A binder for this site on zona occludens toxin from Nitrosomonas ureae faces a mixed chemical problem: nonpolar side chains and backbone hydrogen-bonding groups lie among acidic and basic residues. Structures and binding effects here are model predictions, not experimental findings.

Target sequence, possibly a single domain: MVIILTATPGCGKTNHAVWSHIKPAVENERIVYVCGIPDLKLMHIKLLIAKLNTWAERTPIDPIDPEGKQKLNNITEGSLIVVDEAAYPWPAIDLKDPPEYIKYLSQHRKHGLDFLVITQSPKFVHPFVLENADRHIHLSQEWSGNKQYEWSEYCEPETENQPGQCSQEAVQTGKESVRIVLLSQPACRKTETRDSQNGLCGNFPIIRSSGNGHDHLWAHY

Starting minibinder, 63 residues: SKERRKKMKKQLKKIVKILLKRQGLDDGIDEKLQKVEKLKDDDRPIPISDDIEIYFPFEELDN

Here is the predicted structure of the unmutated complex.
């Protein structure tokens, strides 16, 4: 599964990723690879961008049958791969000839991989990444409250040249927030007394207990 | 809590085995698992190979 997570500024997309996706994966004994979340206080394997972009390197399991099943060289099959701010590793360049690590995203199911792709700037993410989305989750801070929207594909919210329609016809109201989850935003960390005391969106002990940046990115967004 | 940390160490040992076996480093598994068992309040990453490290926090998010 490829999940695209977007948010308006200040909506806690990193915090949502941690509580709704990473923590459950760790608790289910999955191997979790993470690119771009500094100081994450959950068990994971850290990926720098260069290492992330080797994920599609693979070798035939049977060397006599090079067209047969292949094993990933650098990533354990069945893992969760988390990419925070995907515009950095997967920018919207070389649109006609994408790199292999973008092109091969269409084959992630062969390896039992799930991807969580996080960005506040989806227009700067390579469109082939977005086209592979099985879910799009959008967090919005609206004057009526914080909202969570969900689609079964990447839904570009702005369609000035094509007003009104994304592939949400199977959704009860399309873009009208019909997929509003009745969750409080992952602000359960924000409403904890400890987080309010230190001004972080999440509790600083939740991410880290020190000022070395452990909790900054995902607690506050 | 200590119970959650013990559970996470058990999971960490499983992951260490998987990663070492995938890399053909089976002979070093028992030694690496002994190091995992002795982990204390130390937030050092656990090296598996040249460019693979596991981060294991001693404090969980709900502490």
């Amino acid at each position: 599964m490829v999940i695209i997570l977007t948010a308006t500024p200040g909506c806690g997309k990193t915090n949502h990723a941690v509580w709704s996706h990473i923590k459950p994966a760790v608790e289910n004994e999955r191997i979790v690879y993470v690119c771009g979340i500094p100081d994450l206080k959950l068990m994971h394997i850290k990926l720098l961008i260069a290492k992330l972009n080797t994920w599609a390197e693979r070798t035939p399991i049977d060397p006599i049958d090079p067209e047969g099943k292949q094993k990933l060289n650098n990533i354990t099959e069945g893992s969760l791969i988390v990419v925070d701010e995907a515009a950095y590793p997967w920018p919207a360049i070389d649109l006609k000839d994408p790199p292999e690590y973008i092109k091969y995203l269409s084959q992630h199911r062969k390896h039992g991989l799930d991807f969580l792709v996080i960005t506040q700037s989806p227009k700067f993410v390579h469109p082939f990444v977005l086209e592979n989305a099985d879910r799009h989750i959008h967090l919005s801070q609206e004057w009526s409250g914080n909202k969570q929207y969900e689609w079964s594909e990447y839904c570009e919210p702005e369609t000035e040249n094509q007003p009104g329609q994304c592939s949400q016809e199977a959704v009860q109201t399309g873009k009208e927030s019909v997929r509003i989850v009745l969750l409080s935003q992952p602000a359960c960390r924000k409403t904890e007394t400890r987080d309010s005391q230190n001004g972080l969106c999440g509790n600083f002990p939740i991410i880290r207990s020190s000022g070395n940046g452990h909790d900054h990115l995902w607690a506050h967004y | 809590s200590k119970e959650r940390r013990k559970k996470m160490k058990k999971q960490l040992k499983k992951i260490v085995k998987i990663l070492l076996k995938r890399q053909g480093l089976d002979d070093g598994i028992d030694e690496k698992l002994q190091k995992v068992e002795k982990l204390k309040d130390d937030d050092r990453p656990i090296p598996i190979s040249d460019d693979i490290e596991i981060y294991f926090p001693f404090e969980e998010l709900d502490n």

Each round alters the binder and compares it with the best design so far, called the reference.

Binder Arg22, in the first helix, hydrogen-bonds to the backbone of target Leu72 and Ile75, touches Thr76 and forms a salt bridge with Glu77, despite nearby Lys71. Is p.Arg22Val predicted to bind more strongly, more weakly or the same? Far more weakly. No reliable placement emerges, probably because valine is short and its side chain cannot hydrogen-bond.

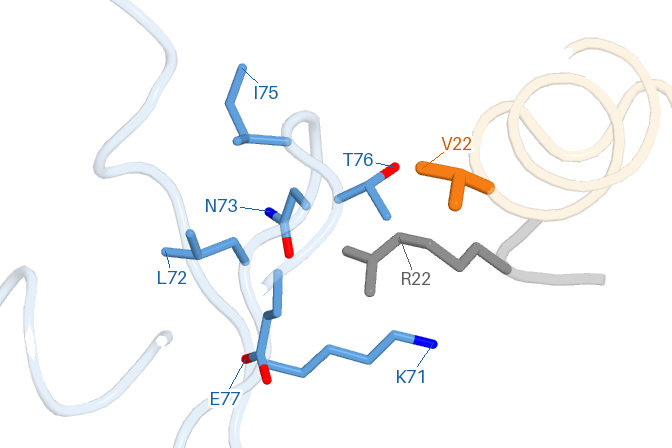
p.Arg22Val near target Leu72, Ile75 and Glu77, with the old side chain gray, the new one orange and target residues blue. Dashes in these pictures mark polar contacts in a single prediction; the text counts only contacts that most of the models share.

Binder Met8, in the same helix, touches target Met43. Is p.Met8Phe a stronger binder in the model? No, much weaker. The complex becomes uncertain; a rigid ring may not fit where flexible methionine does.

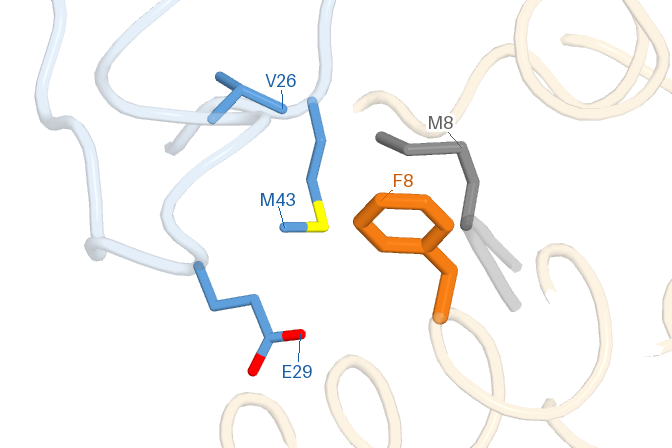
p.Met8Phe near target Val26, Glu29 and Met43.

Helical binder residue Leu19 rests against target Ile45. With p.Leu19Ile, is the modelled complex more or less stable? Much less stable, with no dependable binding arrangement. Branching next to the backbone may spoil the fit or the helix.

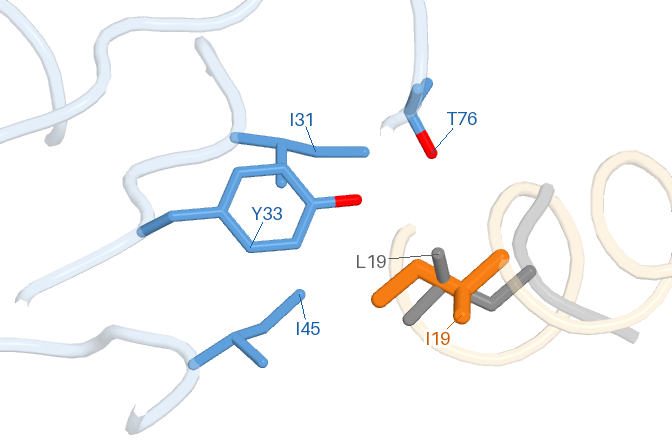
p.Leu19Ile near target Ile31 and Ile45.

Binder Arg44 sits in a loop without lasting target contact. Does p.Arg44Asn disrupt predicted association? No, it promotes it, and becomes the reference. Asparagine makes no lasting contact either, so the effect is presumably indirect. The binder shifts: its Glu53 gains a backbone hydrogen bond to target Lys46, its Ile54 meets target Ile45, and its Tyr55 trades target Lys46 for Lys41.

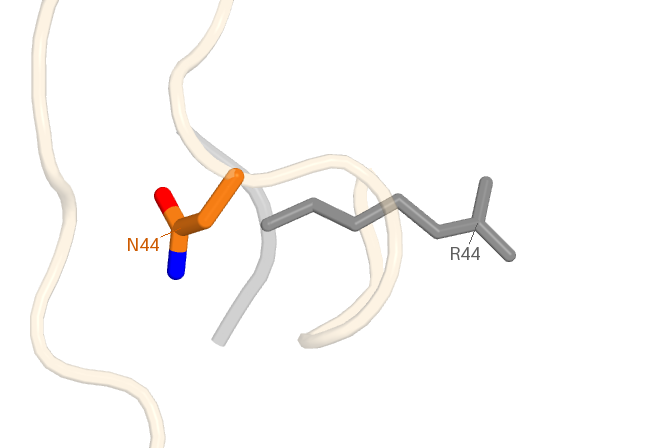
p.Arg44Asn, with no target residue close enough to draw.

Binder Gln11, in the first helix, hydrogen-bonds to the backbone of target Val26 and touches Glu29 and Met43. What happens to predicted binding with p.Gln11Val? It is roughly unchanged, and the reference stands. In a shifted arrangement, valine still touches both residues, suggesting that the lost hydrogen bond is dispensable.

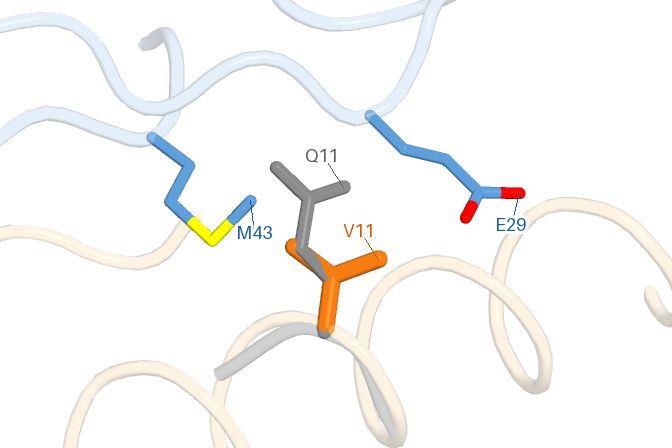
p.Gln11Val near target Glu29 and Met43.

Binder Glu53, on the second strand, pairs backbone to backbone with target Lys46. What is the computed outcome of p.Glu53Ile? A large reduction in binding. The binder moves but the hydrogen bond survives, so the contacts do not explain the loss.

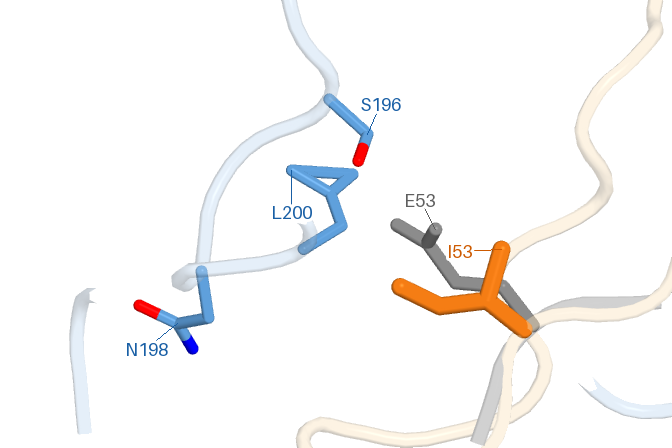
p.Glu53Ile near target Ser196, Asn198 and Leu200.

Next along that strand, binder Ile54 lies against target Ile45. Where does the model put p.Ile54His: stronger, weaker or unchanged? Far weaker, without a credible placement. A polar ring is probably a poor partner for that hydrocarbon side chain.

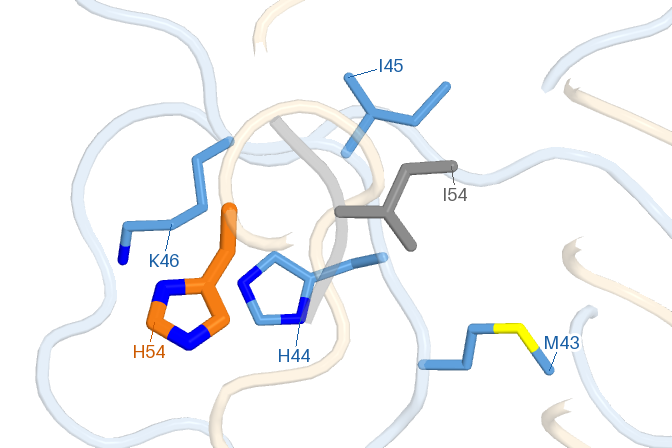
p.Ile54His near target Met43 and Ile45, overlaid on the reference's position.

Binder loop residue Asp51 forms a salt bridge with target Lys51. Is p.Asp51Glu expected to bind more strongly? No, it is weaker. Glutamate touches target Lys51 and Leu48, bonding to the latter's backbone, but the salt bridge goes. The binder shifts, and its Arg22 loses a hydrogen bond to target Leu72. The extra length may upset the alignment.

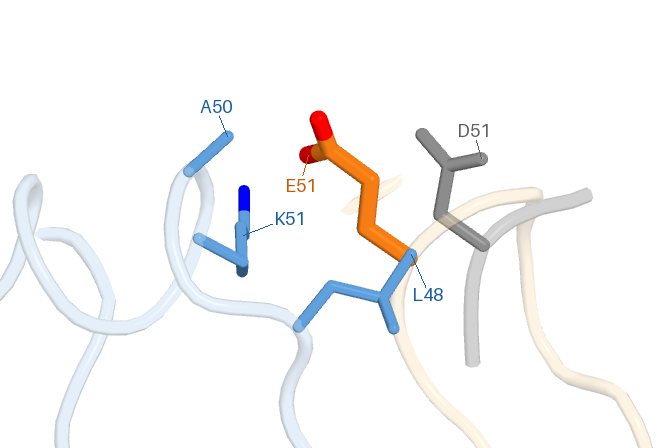
p.Asp51Glu near target Leu48 and Lys51.

Binder Leu61, in the terminal loop, only grazes target His216. Would p.Leu61Pro make the predicted complex more or less stable? About equally stable, and it is not kept. Proline holds no lasting contact, and the shifted binder loses the salt bridge to target Lys51. Leucine apparently contributes little in this design.

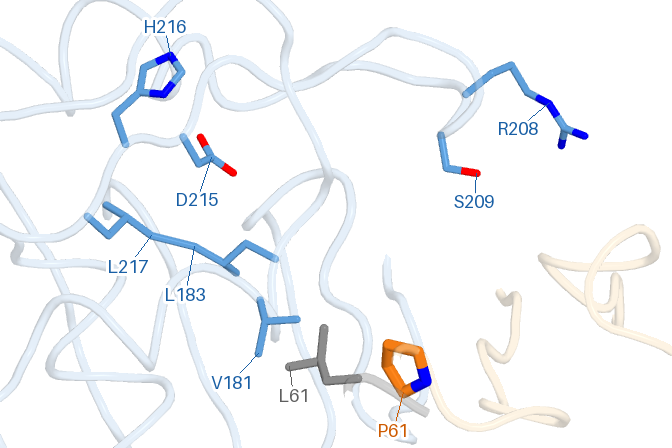
p.Leu61Pro near target Asp215, His216 and Leu217.

Binder Ile15, in the first helix, touches target Ile31. Does p.Ile15Trp disrupt association in the model? No, association is promoted, and this becomes the reference. As the binder resettles, tryptophan spreads over target Arg30, Ile31, Val32, Met43, His44 and Ile45. Its broad ring probably covers surface that isoleucine cannot reach.

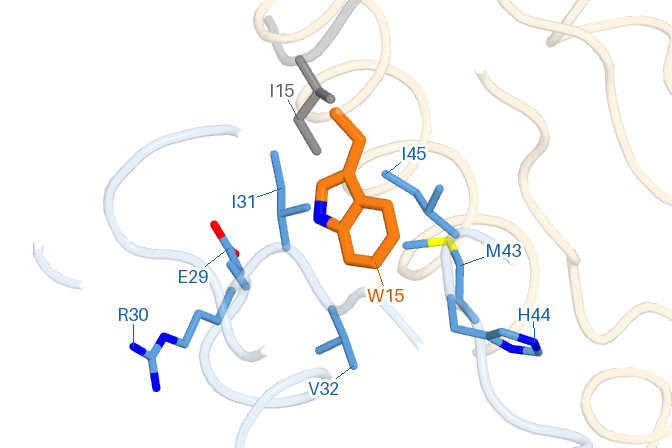
p.Ile15Trp near target Ile31, Val32, Met43 and Ile45.

Binder Gln11 now touches target Val26, Glu29 and Met43, still bonding to the Val26 backbone, while binder loop residue Pro57 touches target Met43. What happens to modelled binding with p.Gln11Ile/p.Pro57Asp? It improves, and both changes join the reference. Isoleucine meets target Glu27, Glu29 and Met43, and aspartate meets target Lys41. In the shift, binder Met8 leaves target Met43 and binder Trp15 leaves target Ile45. Nonpolar contact and charge attraction could each help, but neither change can be credited alone.

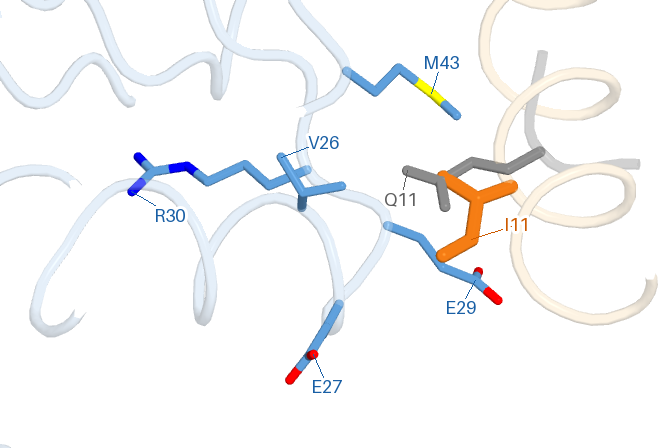
p.Gln11Ile near target Glu27, Glu29 and Met43.

Binder Ile11 has the contacts just described, and binder strand residue Tyr55 pairs with the backbone of target His44 while touching His44 and Lys46. What is the predicted outcome of p.Ile11Leu/p.Tyr55Glu? A large reduction in binding. Leucine loses target Glu27, while glutamate keeps tyrosine's partners. Altered shape or the missing ring could be responsible, but the contacts do not settle which.

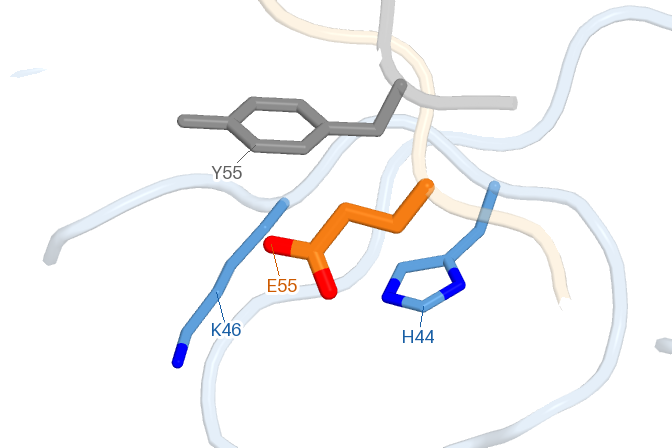
p.Tyr55Glu near target His44 and Lys46.

Binder Arg22 now bonds to the backbone of target Leu72, Asn73 and Ile75, touches Lys71 and Thr76, and pairs with Glu77. Is computed binding with p.Arg22Gln stronger, weaker or unchanged? Essentially unchanged, so arginine stays. Glutamine hydrogen-bonds to target Thr76 and the Ile75 backbone. Removing the repulsion from target Lys71 may offset the lost salt bridge.

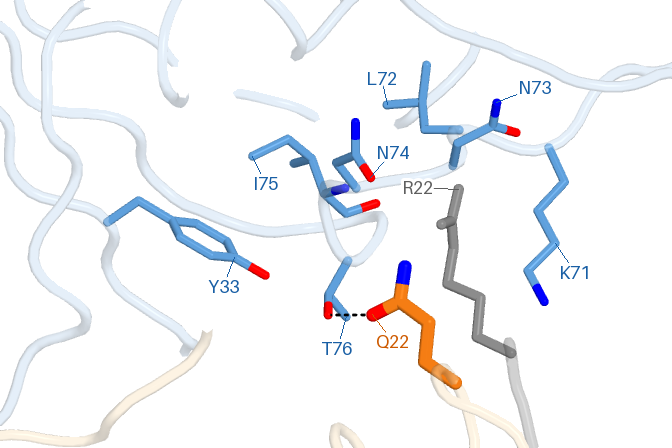
p.Arg22Gln near target Ile75 and Thr76.

The binder's last residue, Asn63, brushes target Trp19. Is p.Asn63Gln predicted to be a stronger binder? No, it binds about as well and is not adopted. Glutamine makes no lasting contact, consistent with a peripheral position.

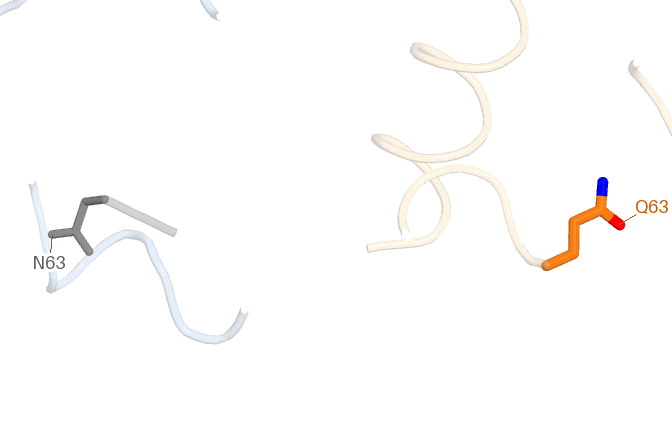
p.Asn63Gln, with no target residue close enough to draw.

Binder Ile11 still lies against target Glu27, Glu29 and Met43. With p.Ile11Lys, is the complex expected to be more or less stable? Far less stable, and its arrangement becomes uncertain. Despite the nearby acids, a charge may be costly beside target Met43, where uncharged glutamine and valine are tolerated.

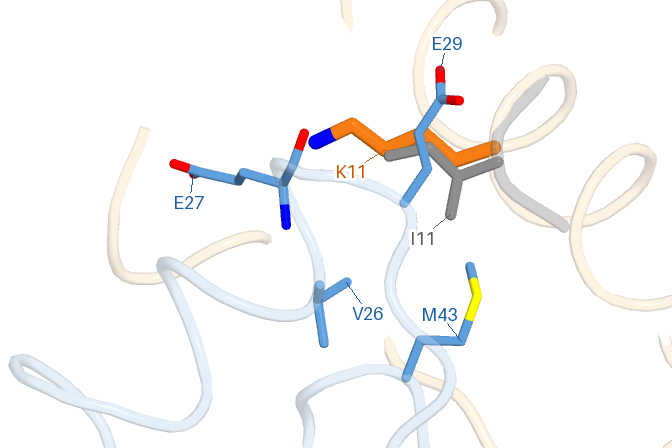
p.Ile11Lys near target Glu27, Glu29 and Met43, overlaid on the reference's position.

Binder Arg22 retains its bonds to the target backbone and Glu77, while binder loop residue Asn44 has no lasting partner. Does p.Arg22Lys/p.Asn44Lys disrupt modelled association? No, it is about the same, and the reference remains. After a shift, binder Lys22 bonds to the backbone of target Leu72 and Ile75 and touches Asn74 and Thr76, without the salt bridge; binder Lys44 stays unengaged. This fits a need for reach and hydrogen bonding at position 22, though the changes could mask each other.

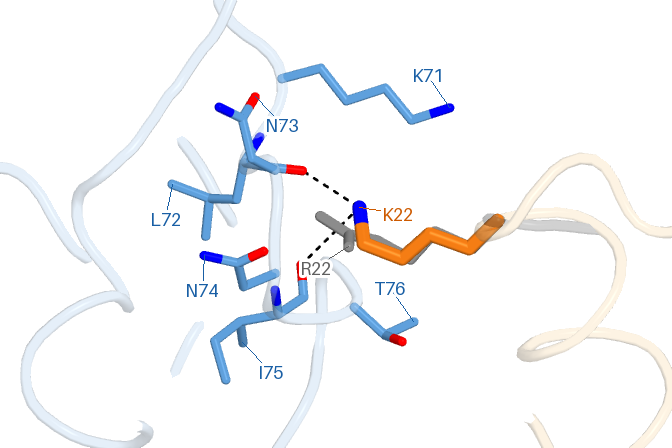
p.Arg22Lys near target Leu72, Ile75 and Thr76.

Helical binder residue Ile18 touches target Ile31, and binder Asp62, in the tail, skims target Trp19. What happens to predicted binding with p.Ile18Phe/p.Asp62Ser? It weakens, and both are dropped. Phenylalanine touches target Ile31 and Thr76, while serine still skims Trp19. The contacts offer no clear cause, and either change could be responsible.

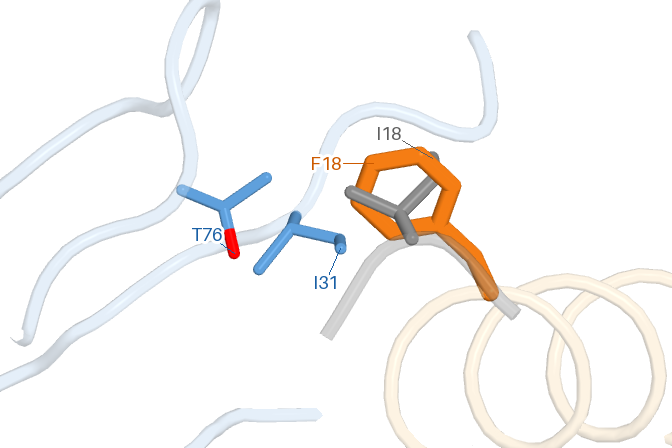
p.Ile18Phe near target Ile31 and Thr76.

The best design overall carries p.Gln11Ile/p.Ile15Trp/p.Arg44Asn/p.Pro57Asp. It is predicted to bind far better than the starting design, with a confidently modelled interface.

Final sequence: SKERRKKMKKILKKWVKILLKRQGLDDGIDEKLQKVEKLKDDDNPIPISDDIEIYFDFEELDN

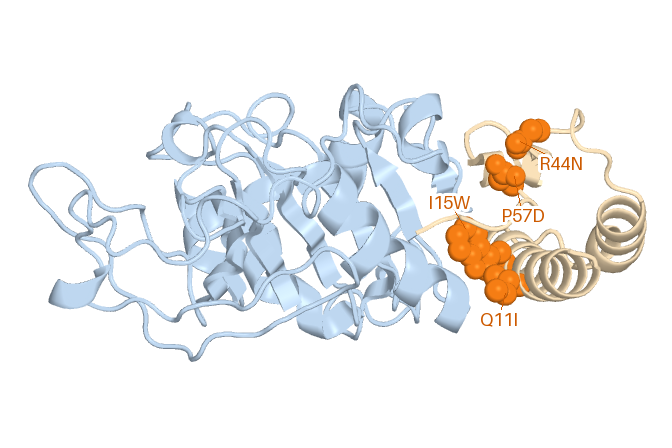
The final complex, with the target pale blue, the binder pale orange and side chains that differ from the start as orange spheres.

The predictions favor a nonpolar helix face over target Ile31, Met43 and Ile45, built from binder Leu12, Trp15, Ile18 and Leu19, with the broad ring at position 15 a clear gain. Binder position 11 appears to need an uncharged side chain, and position 22 a long hydrogen-bond donor reaching the target backbone around Ile75, not necessarily a charged one.

Alongside the helix, the favored design pairs binder Tyr55 with target His44 and sets binder Ile52 against target Ile45. At the margins, binder Lys14, Asp51 and Asp57 face the opposite charges of target Glu29, Lys51 and Lys41, respectively. Away from direct contact, asparagine is preferred to arginine at binder position 44.

The predictions argue against binder Phe8, Lys11, Ile19, Val22, Glu51, Ile53 and His54, and against the pairs Leu11 with Glu55 and Phe18 with Ser62. Matching polarity or charge is not enough here, since even chemically similar replacements can weaken modelled binding.